Interviewer: A loop tyrosine, within reach of the binder's CDR1 and CDR3, marks this site on killer cell lectin-like receptor subfamily B member 1B allele A isoform X1, from Erpetoichthys calabaricus.

The target sequence is: MAIKVYEGDHTQQTESIADKSNKCCPDLWVKRRKNCYYFSVNKTTWERSNWQCGSHGSQLAAAEDEEELDFLIDYCRSYLIFWIGLKRNPKEGWSWINEQLFNLSWKTQVKEDGGDCALVRKQSVQSKTCSTGFHWICKKPLEHYNPSNTTGVCRVLGSDGSG

The starting nanobody is: QVQLQESGGGLVQPGGSLRLSCSASGSLSNLFRIGWYRQALGKQRELVANIDILGLKTYIDSVKGRFTISRDNAKNMVYLQMNSLKPEDTAVYFCNAILVVNREYGDLGSYWGQGTQVTVSS

Computed backbone of the complex, before any changes:
């Protein structure tokens, strides 16, 4: 299977709606459909990962469908391991941080390997001890373009795109 | 460990073109991302263009349509074609590679070149 290529103006499937709005993603965030994803260079615990996402107005990635989960898994290639916004609680089992339950009808299920937090890696979603350090994926919707900034399109107000 | 070397900078008139090259002393087959950054005098270093692990090319708005990042895997090279150059493009341009350095744990390492000066002036 060829490596999927994500262009700034196109996705791997022809997007039927051209992005003509004043919406985009911050620098180094990956645009896919209507969302922005940050794949961290650093590693930390599940909880601190979500905190880091919060500092960018985002959350750990919660997949809304199988195709999105497959995209997150594809980004791992052979070696990378990323926390995602999926955590087990005693009453409901696996649920996304947006409070939706993990869909048990999906082809990819959580492979039990200890712990109550979930990550993506090559071809799988896996449980791990939440205090273990891994890379993480943040997700947020496309941001509105800030017309007062002639450089640094989609820079968050207060993070100053001049630098 | 990888060493990066930029070349292709120089003095050019507004509207002109330059092609920057970044050669790597080691394989880039384990690339997480590679890109070009620039730093103008008295300013912070800023992203210019990037290729990520999936091959997605991204550009900052001020260079979109004028600059093109590309990669030649056979030659272990990354390029930045800069067209329609403007005085505000004057800066030292740096190549940065983020590589997977430990496959068991997925650790990443960041490597920078020394930079190449681009000056756009009449």
């Amino acid at each position: 299977m060829a490596i999927k290529v994500y262009e700034g103006d196109h996705t791997q499937q022809t997007e039927s709606i051209a992005d003509k709005s004043n919406k985009c993603c911050p620098d180094l965030w990956v645009k896919r459909r209507k969302n922005c994803y940050y794949f961290s260079v650093n590693k930390t615990t599940w909880e601190r990962s979500n905190w880091q996402c919060g500092s960018h107005g985002s959350q750990l990635a919660a997949a809304e469908d199988e195709e999105e989960l497959d995209f997150l898994i594809d980004y791992c290639r052979s070696y990378l391991i990323f926390w995602i916004g999926l955590k087990r609680n005693p009453k409901e089992g696996w649920s996304w941080i947006n409070e939706q339950l993990f869909n048990l009808s999906w082809k990819t299920q959580v492979k039990e390997d200890g712990g109550d937090c979930a990550l993506v890696r090559k071809q799988s979603v896996q449980s791990k001890t939440c205090s273990t350090g891994f890379h993480w994926i943040c997700k947020k919707p496309l941001e509105h373009y800030n017309p007062s900034n002639t450089t640094g399109v989609c820079r968050v107000l207060g993070s100053d795109g001049s630098g | 460990q990888v060493q990066l070397q930029e070349s292709g900078g120089g003095l050019v008139q507004p509207g002109g073109s330059l092609r920057l090259s970044c050669s790597a002393s080691g394989s880039l087959s384990n690339l997480f991302r590679i890109g070009w950054y620039r730093q103008a005098l008295g300013k912070q270093r800023e992203l210019v263009a990037n290729i990520d692990i999936l091959g997605l090319k991204t550009y900052i708005d001020s260079v979109k349509g004028r600059f093109t990042i590309s990669r030649d895997n056979a030659k272990n090279m990354v390029y930045l074609q800069m067209n329609s150059l403007k005085p505000e493009d004057t800066a030292v341009y740096f190549c940065n590679a983020i590589l997977v350095v430990n496959r068991e744990y997925g650790d990443l390492g960041s490597y920078w070149g020394q930079g190449t000066q681009v000056t756009v002036s009449s």

How do they meet?

Designer: Every structure and binding effect here comes from computation, not experiment. Numbering is sequential along each chain, not by an antibody scheme. The binder's V100 and R103 rest on that tyrosine, Y79. Its F32 lies against target F39, V41 and L80, its CDR2 meets Y75, and its D107 forms a salt bridge with K43.

Interviewer: The first mutant has G106S and L108V in CDR3. The glycine's backbone hydrogen-bonds to target H135, and the leucine touches V41 and H135. Is binding diminished?

Designer: No, predicted binding is enhanced, and both substitutions are kept. In a shifted pose, serine adds hydrogen bonds to target H135 and the backbone of Y79 and I81, while valine still touches H135. Those bonds or the smaller side chain at 108 may help, but neither is tested alone.

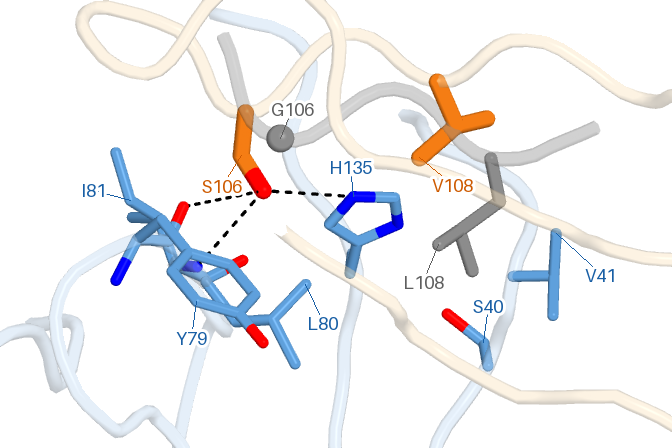
G106S and L108V near target Y79, I81 and H135, with old side chains gray, new ones orange and target residues blue. Here and below, any dashes link polar atoms that lie close in one sampled model; the discussion ignores those that don't recur across predictions.

Interviewer: Binder L31 bonds through its backbone to target Y79, and S106 nestles against L80 and I81. Is L31M with S106R deleterious?

Designer: Yes, severely so in the prediction. Methionine keeps the backbone bond, but the pose moves and arginine trades serine's network for a backbone bond to target K43. Arginine is probably too large there.

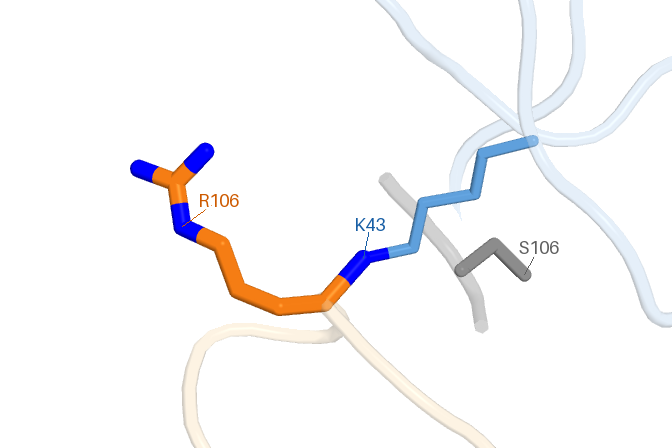
S106R near target K43, with the old binder laid onto the new pose.

Interviewer: In CDR1, L31S and R33W replace residues touching target Y79 and V41, respectively. How does predicted affinity change?

Designer: It falls steeply. Serine has no stable contact, and tryptophan lies on target L28 instead of V41. Losing both original contacts may loosen CDR1.

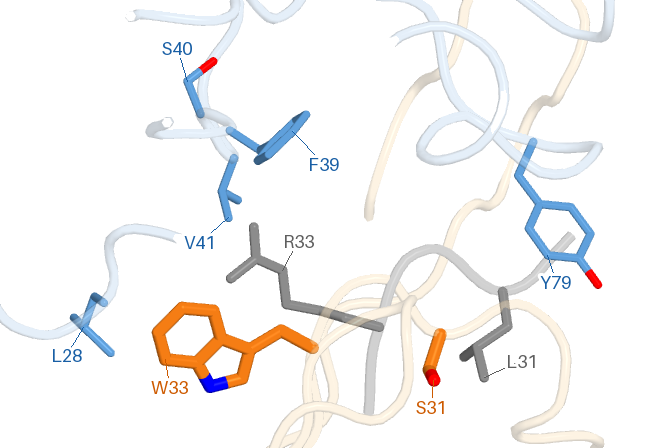
R33W and L31S with target L28, V41 and Y79.

Interviewer: Binder N30 grazes target Y79, Y59 grazes D27 and L28, and V108 rests on H135. Are N30S, Y59E and V108S likely to make it stickier?

Designer: No, it is predicted to be far less sticky, and no reliable pose emerges. Glutamate might repel target D27, and serine at 108 gives up nonpolar surface, but these are guesses.

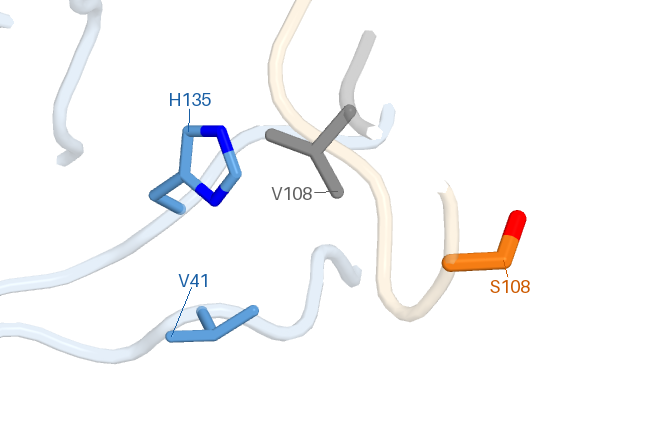
V108S near target V41 and H135, with the mutant laid onto the earlier pose.

Interviewer: Binder T58 touches target L28, R103 touches Y79, and the Y105 backbone bonds to K43. With T58A, R103P and Y105T, is it stronger or weaker than the best design so far?

Designer: Stronger, as modelled, and all three carry forward. Each keeps its contact. Binder L56 gains target V30 and F71, while binder I53 loses Y75, Y79 and L80. Proline may stiffen CDR3, though no single substitution can be credited.

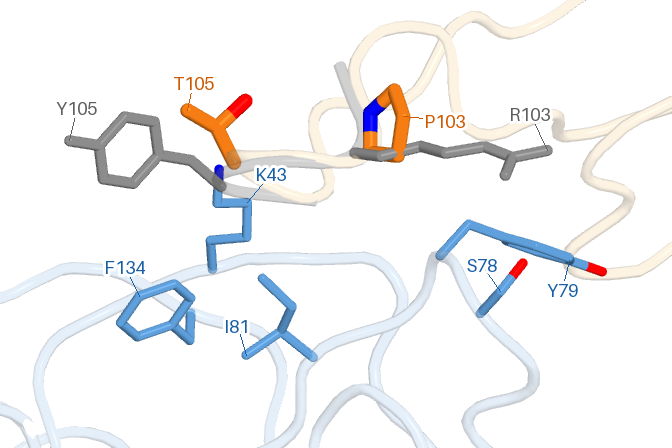
R103P and Y105T beside target Y79 and K43.

Interviewer: Binder E104 pairs with target R121 and K122, S106 bonds to I81 and H135, and V108 brushes V41 and H135. Do E104S, S106G and V108L hurt or help?

Designer: They hurt predicted binding badly. Leucine lies against target V41 and H135, but glycine keeps only its backbone bond, and S104 merely skims I81. Losing the salt bridges is a plausible cause.

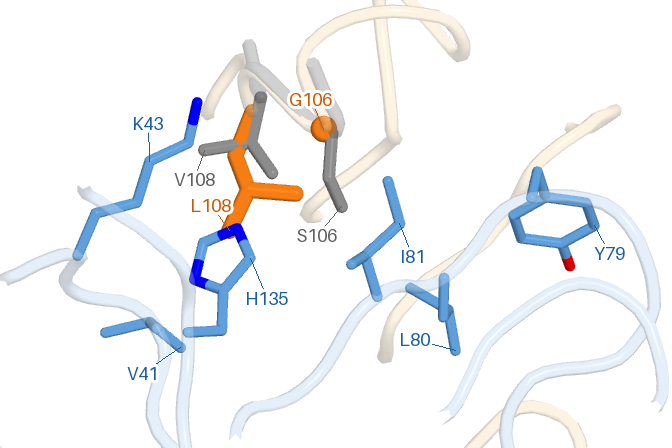
S106G and V108L with target V41, I81 and H135.

Interviewer: Binder D52 hydrogen-bonds to target Y75, L54 leans on that ring, and S106 bonds to I81 and H135. Is binding diminished with D52P, L54F and S106D?

Designer: Yes, predicted binding is greatly diminished, with no trustworthy pose. Proline cannot supply aspartate's hydrogen bond, and a charge beside target L80 and I81 could be costly.

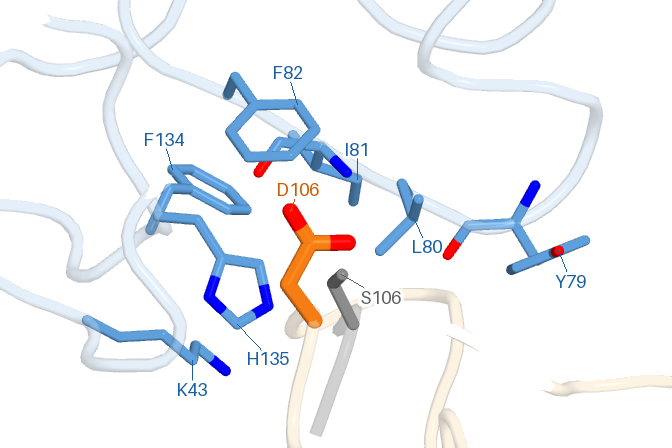
S106D near target L80, I81 and H135, with the mutant laid onto the earlier pose.

Interviewer: Binder F32 spans target F39, S40, V41, L80, F82 and H135. Its neighbour R33 touches V41, and Y59 pairs backbones with L28. Are F32T, R33Y and Y59I deleterious?

Designer: Yes, the computed loss is large. The pose shifts, threonine retains only target L80, tyrosine grazes F39 and Y75, and isoleucine has no lasting contact. Threonine probably cannot fill the space the phenyl ring occupies.

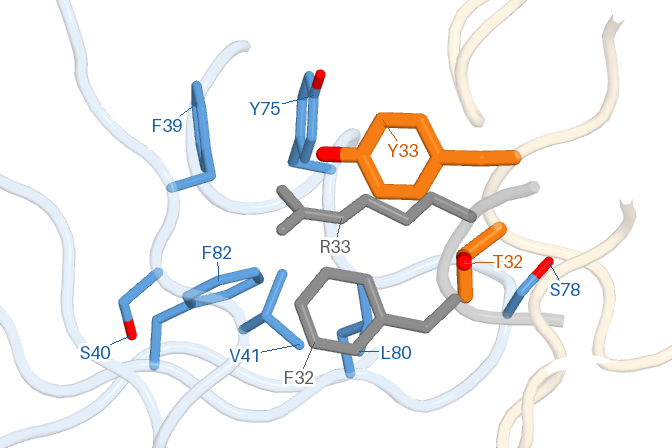
F32T and R33Y with target F39, V41, L80 and F82.

Interviewer: L54F, P103S and T105H alter residues contacting target Y75, Y79 and K43, in that order. What happens to predicted affinity?

Designer: It falls. All three contacts survive, and phenylalanine adds target Y6 and D74, but binder E104 loses its bridge to R121. A looser CDR3 without the proline might be responsible.

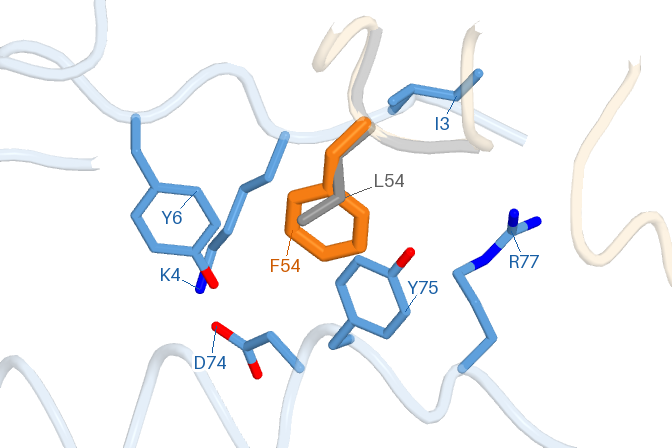
L54F near target Y6, D74 and Y75, with the old binder laid onto the new pose.

Interviewer: D52W and S106Y replace the hydrogen-bond partners of target Y75 and of I81 and H135. Is this a stronger binder or a weaker one?

Designer: A much weaker one is predicted. Tryptophan moves to target L28 and V30, while tyrosine covers Y79, L80 and I81 without serine's side-chain bonds. The added bulk may explain why the pose shifts.

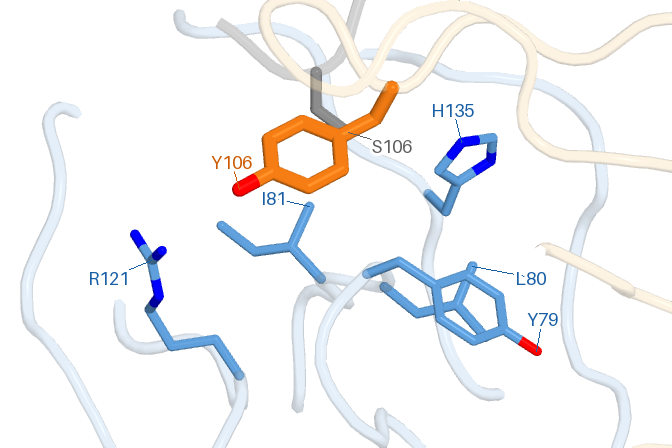
S106Y with target Y79, L80, I81 and H135.

Interviewer: The backbones of binder L31 and T105 bond to target Y79 and K43, and E104 pairs with R121 and K122. Do L31V, E104P and T105D hurt or help?

Designer: They hurt modelled binding. Aspartate keeps the backbone bond, but valine and proline make no steady contact in the altered pose. This again suggests the salt bridges are useful, though the Y79 bond goes too.

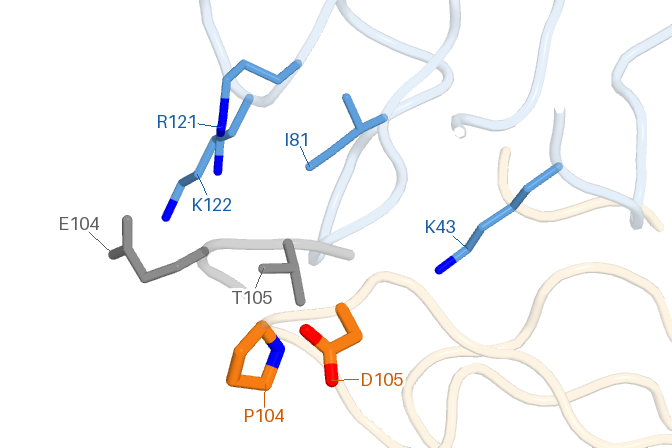
T105D and E104P with target K43, R121 and K122.

Interviewer: Binder I53 touches target R77, V100 touches Y79 and L80, and D107 pairs with K43. Do I53V, V100Q and D107L diminish binding?

Designer: Yes, drastically in the prediction, and the binder cannot be placed with confidence. Putting a polar group on a greasy patch and removing lysine's charged partner could both contribute.

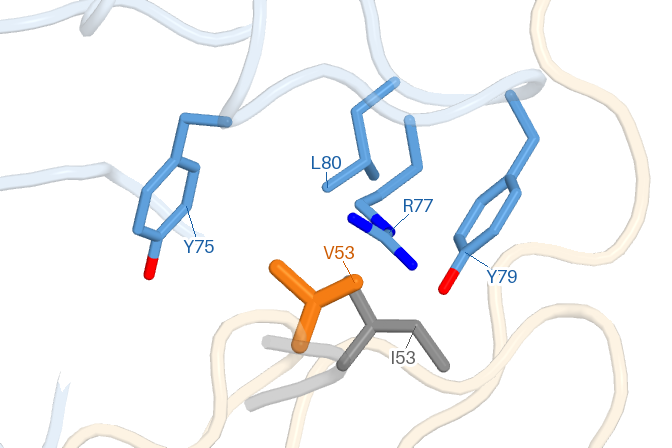
I53V with target Y75, R77 and Y79.

Interviewer: Binder F32 fills the patch around target L80 and F82, R33 touches V41, and A58 touches L28. Are F32L, R33L and A58P deleterious?

Designer: Yes, they are expected to be very damaging, and no dependable pose results. Leucine may underfill the ring's space, or proline may distort the backbone beside target L28.

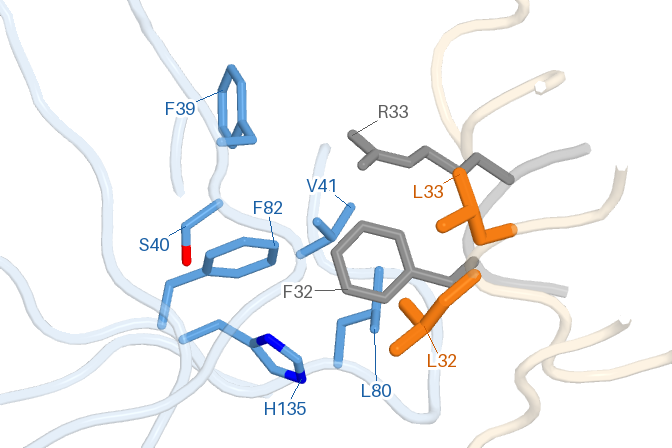
F32L and R33L with target V41, L80 and F82.

Interviewer: Binder I53 rests on target R77, K57 has no regular partner, and S106 bonds to I81 and H135. How does predicted affinity respond to I53P, K57T and S106G?

Designer: It rises, making this the best design so far. Proline skims target R77 and Y79, threonine skims V30, and glycine keeps the backbone bond to H135. Binder K64 gains a bond to the backbone of target C25. These contacts don't clearly explain the gain, but serine at 106 is evidently dispensable here.

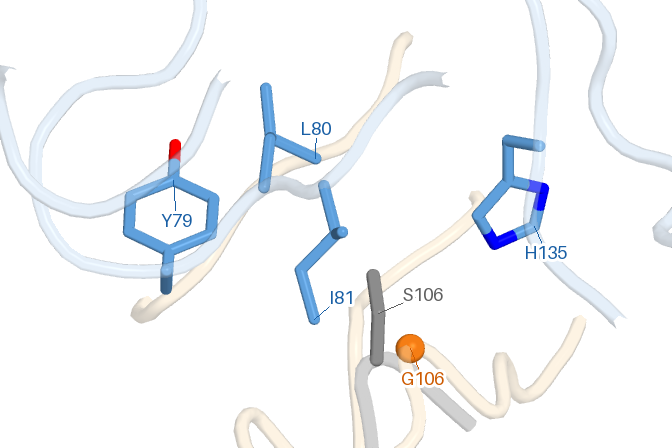
S106G with target L80, I81 and H135.

Interviewer: Binder P53 now brushes target R77 and Y79, and L54 sits on Y75. Are P53L and L54P likely to make it stickier?

Designer: No, it is modelled as less sticky. Leucine settles against target R77 and Y79, and proline keeps Y75, but binder K64 loses its bond to C25. Moving the proline may reshape CDR2 unfavorably.

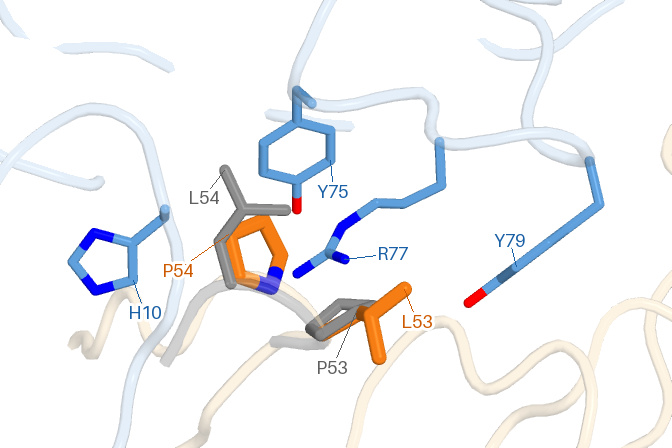
L54P and P53L near target Y75, R77 and Y79, with the old binder laid onto the new pose.

Interviewer: Binder N30 touches target Y79, L54 touches Y75, and V108 brushes V41 and H135. Is the N30D, L54G, V108E mutant stronger or weaker?

Designer: Far weaker by prediction, with no credible pose. Glycine leaves no side chain to cover target Y75, and the new charges may suit their largely nonpolar surroundings poorly.

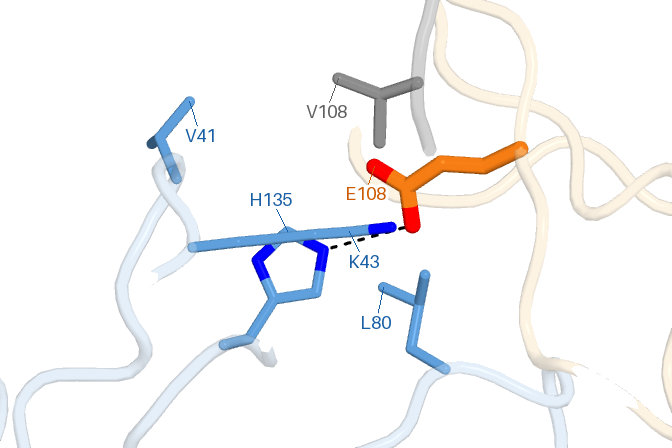
V108E with target V41, K43 and H135.

Interviewer: The backbones of binder L31 and G106 bond to target Y79 and H135, and P53 grazes R77 and Y79. Do L31Y, P53A and G106V hurt or help?

Designer: They hurt computed binding greatly. Both backbone bonds persist, alanine engages target Y75 and R77, and valine presses on L80, I81 and H135. Yet the pose shifts, and binder L56 loses V30 and F71. Extra bulk may gain local contacts at the expense of the overall fit.

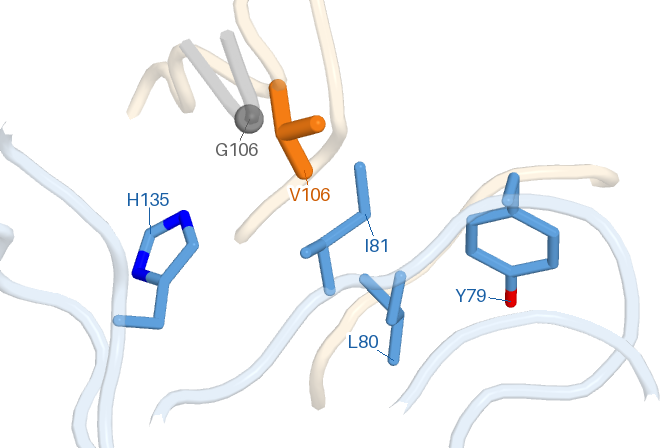
G106V with target L80, I81 and H135.

Interviewer: Binder T57 skims target V30, D107 pairs with K43, and V108 brushes V41 and H135. Is binding diminished with T57F, D107N and V108Y?

Designer: Yes, predicted binding drops sharply. Phenylalanine grazes target V5, asparagine offers K43 only a hydrogen bond, and tyrosine covers V41 and H135. The pose moves, and binder F32 loses S40 and H135. The lost charge and crowding by tyrosine are both plausible causes.

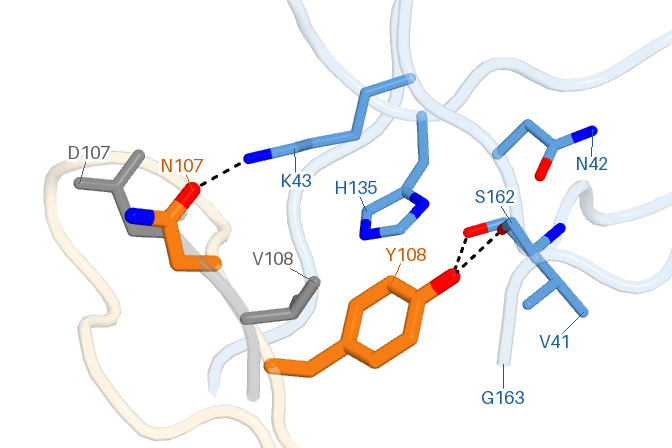
V108Y and D107N with target V41, K43 and H135.

Interviewer: Which design is best overall?

Designer: The one carrying I53P, K57T, T58A, R103P, Y105T and L108V, with glycine restored at 106. It is predicted to bind far better than the start, with a confidently modelled interface.

Its sequence is: QVQLQESGGGLVQPGGSLRLSCSASGSLSNLFRIGWYRQALGKQRELVANIDPLGLTAYIDSVKGRFTISRDNAKNMVYLQMNSLKPEDTAVYFCNAILVVNPETGDVGSYWGQGTQVTVSS

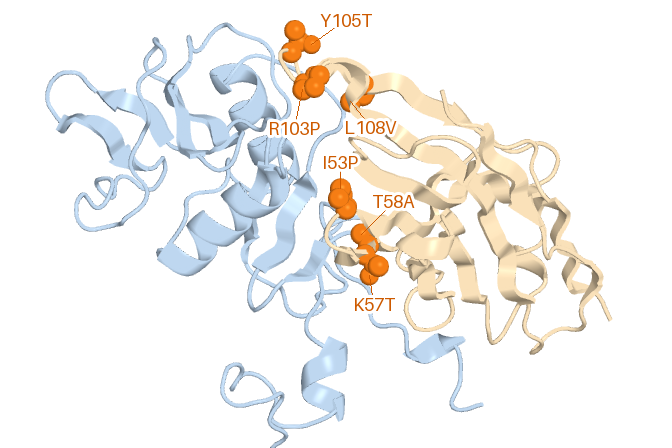
The final complex, with the target pale blue, the binder pale orange and side chains that differ from the start as orange spheres.

Interviewer: What does this target want from a binder?

Designer: The substitutions come in groups, so each preference is an inference. The predictions favor phenylalanine at binder position 32, against target V41, L80, F82 and H135, with the binder's R33 alongside. They favor acids at 104 and 107, facing target R121, K122 and K43. Binder D52 and L54 give target Y75 a hydrogen bond and nonpolar cover, while binder V100 and P103 cover Y79. Backbone bonds from binder positions 31, 59, 105 and 106 hold target Y79, L28, K43 and H135.

Near target H135, the predictions favor small residues: glycine or serine at 106 and valine at 108. They disfavor bulk or charge at those two positions, shrinking F32, and removing the binder's interface acids.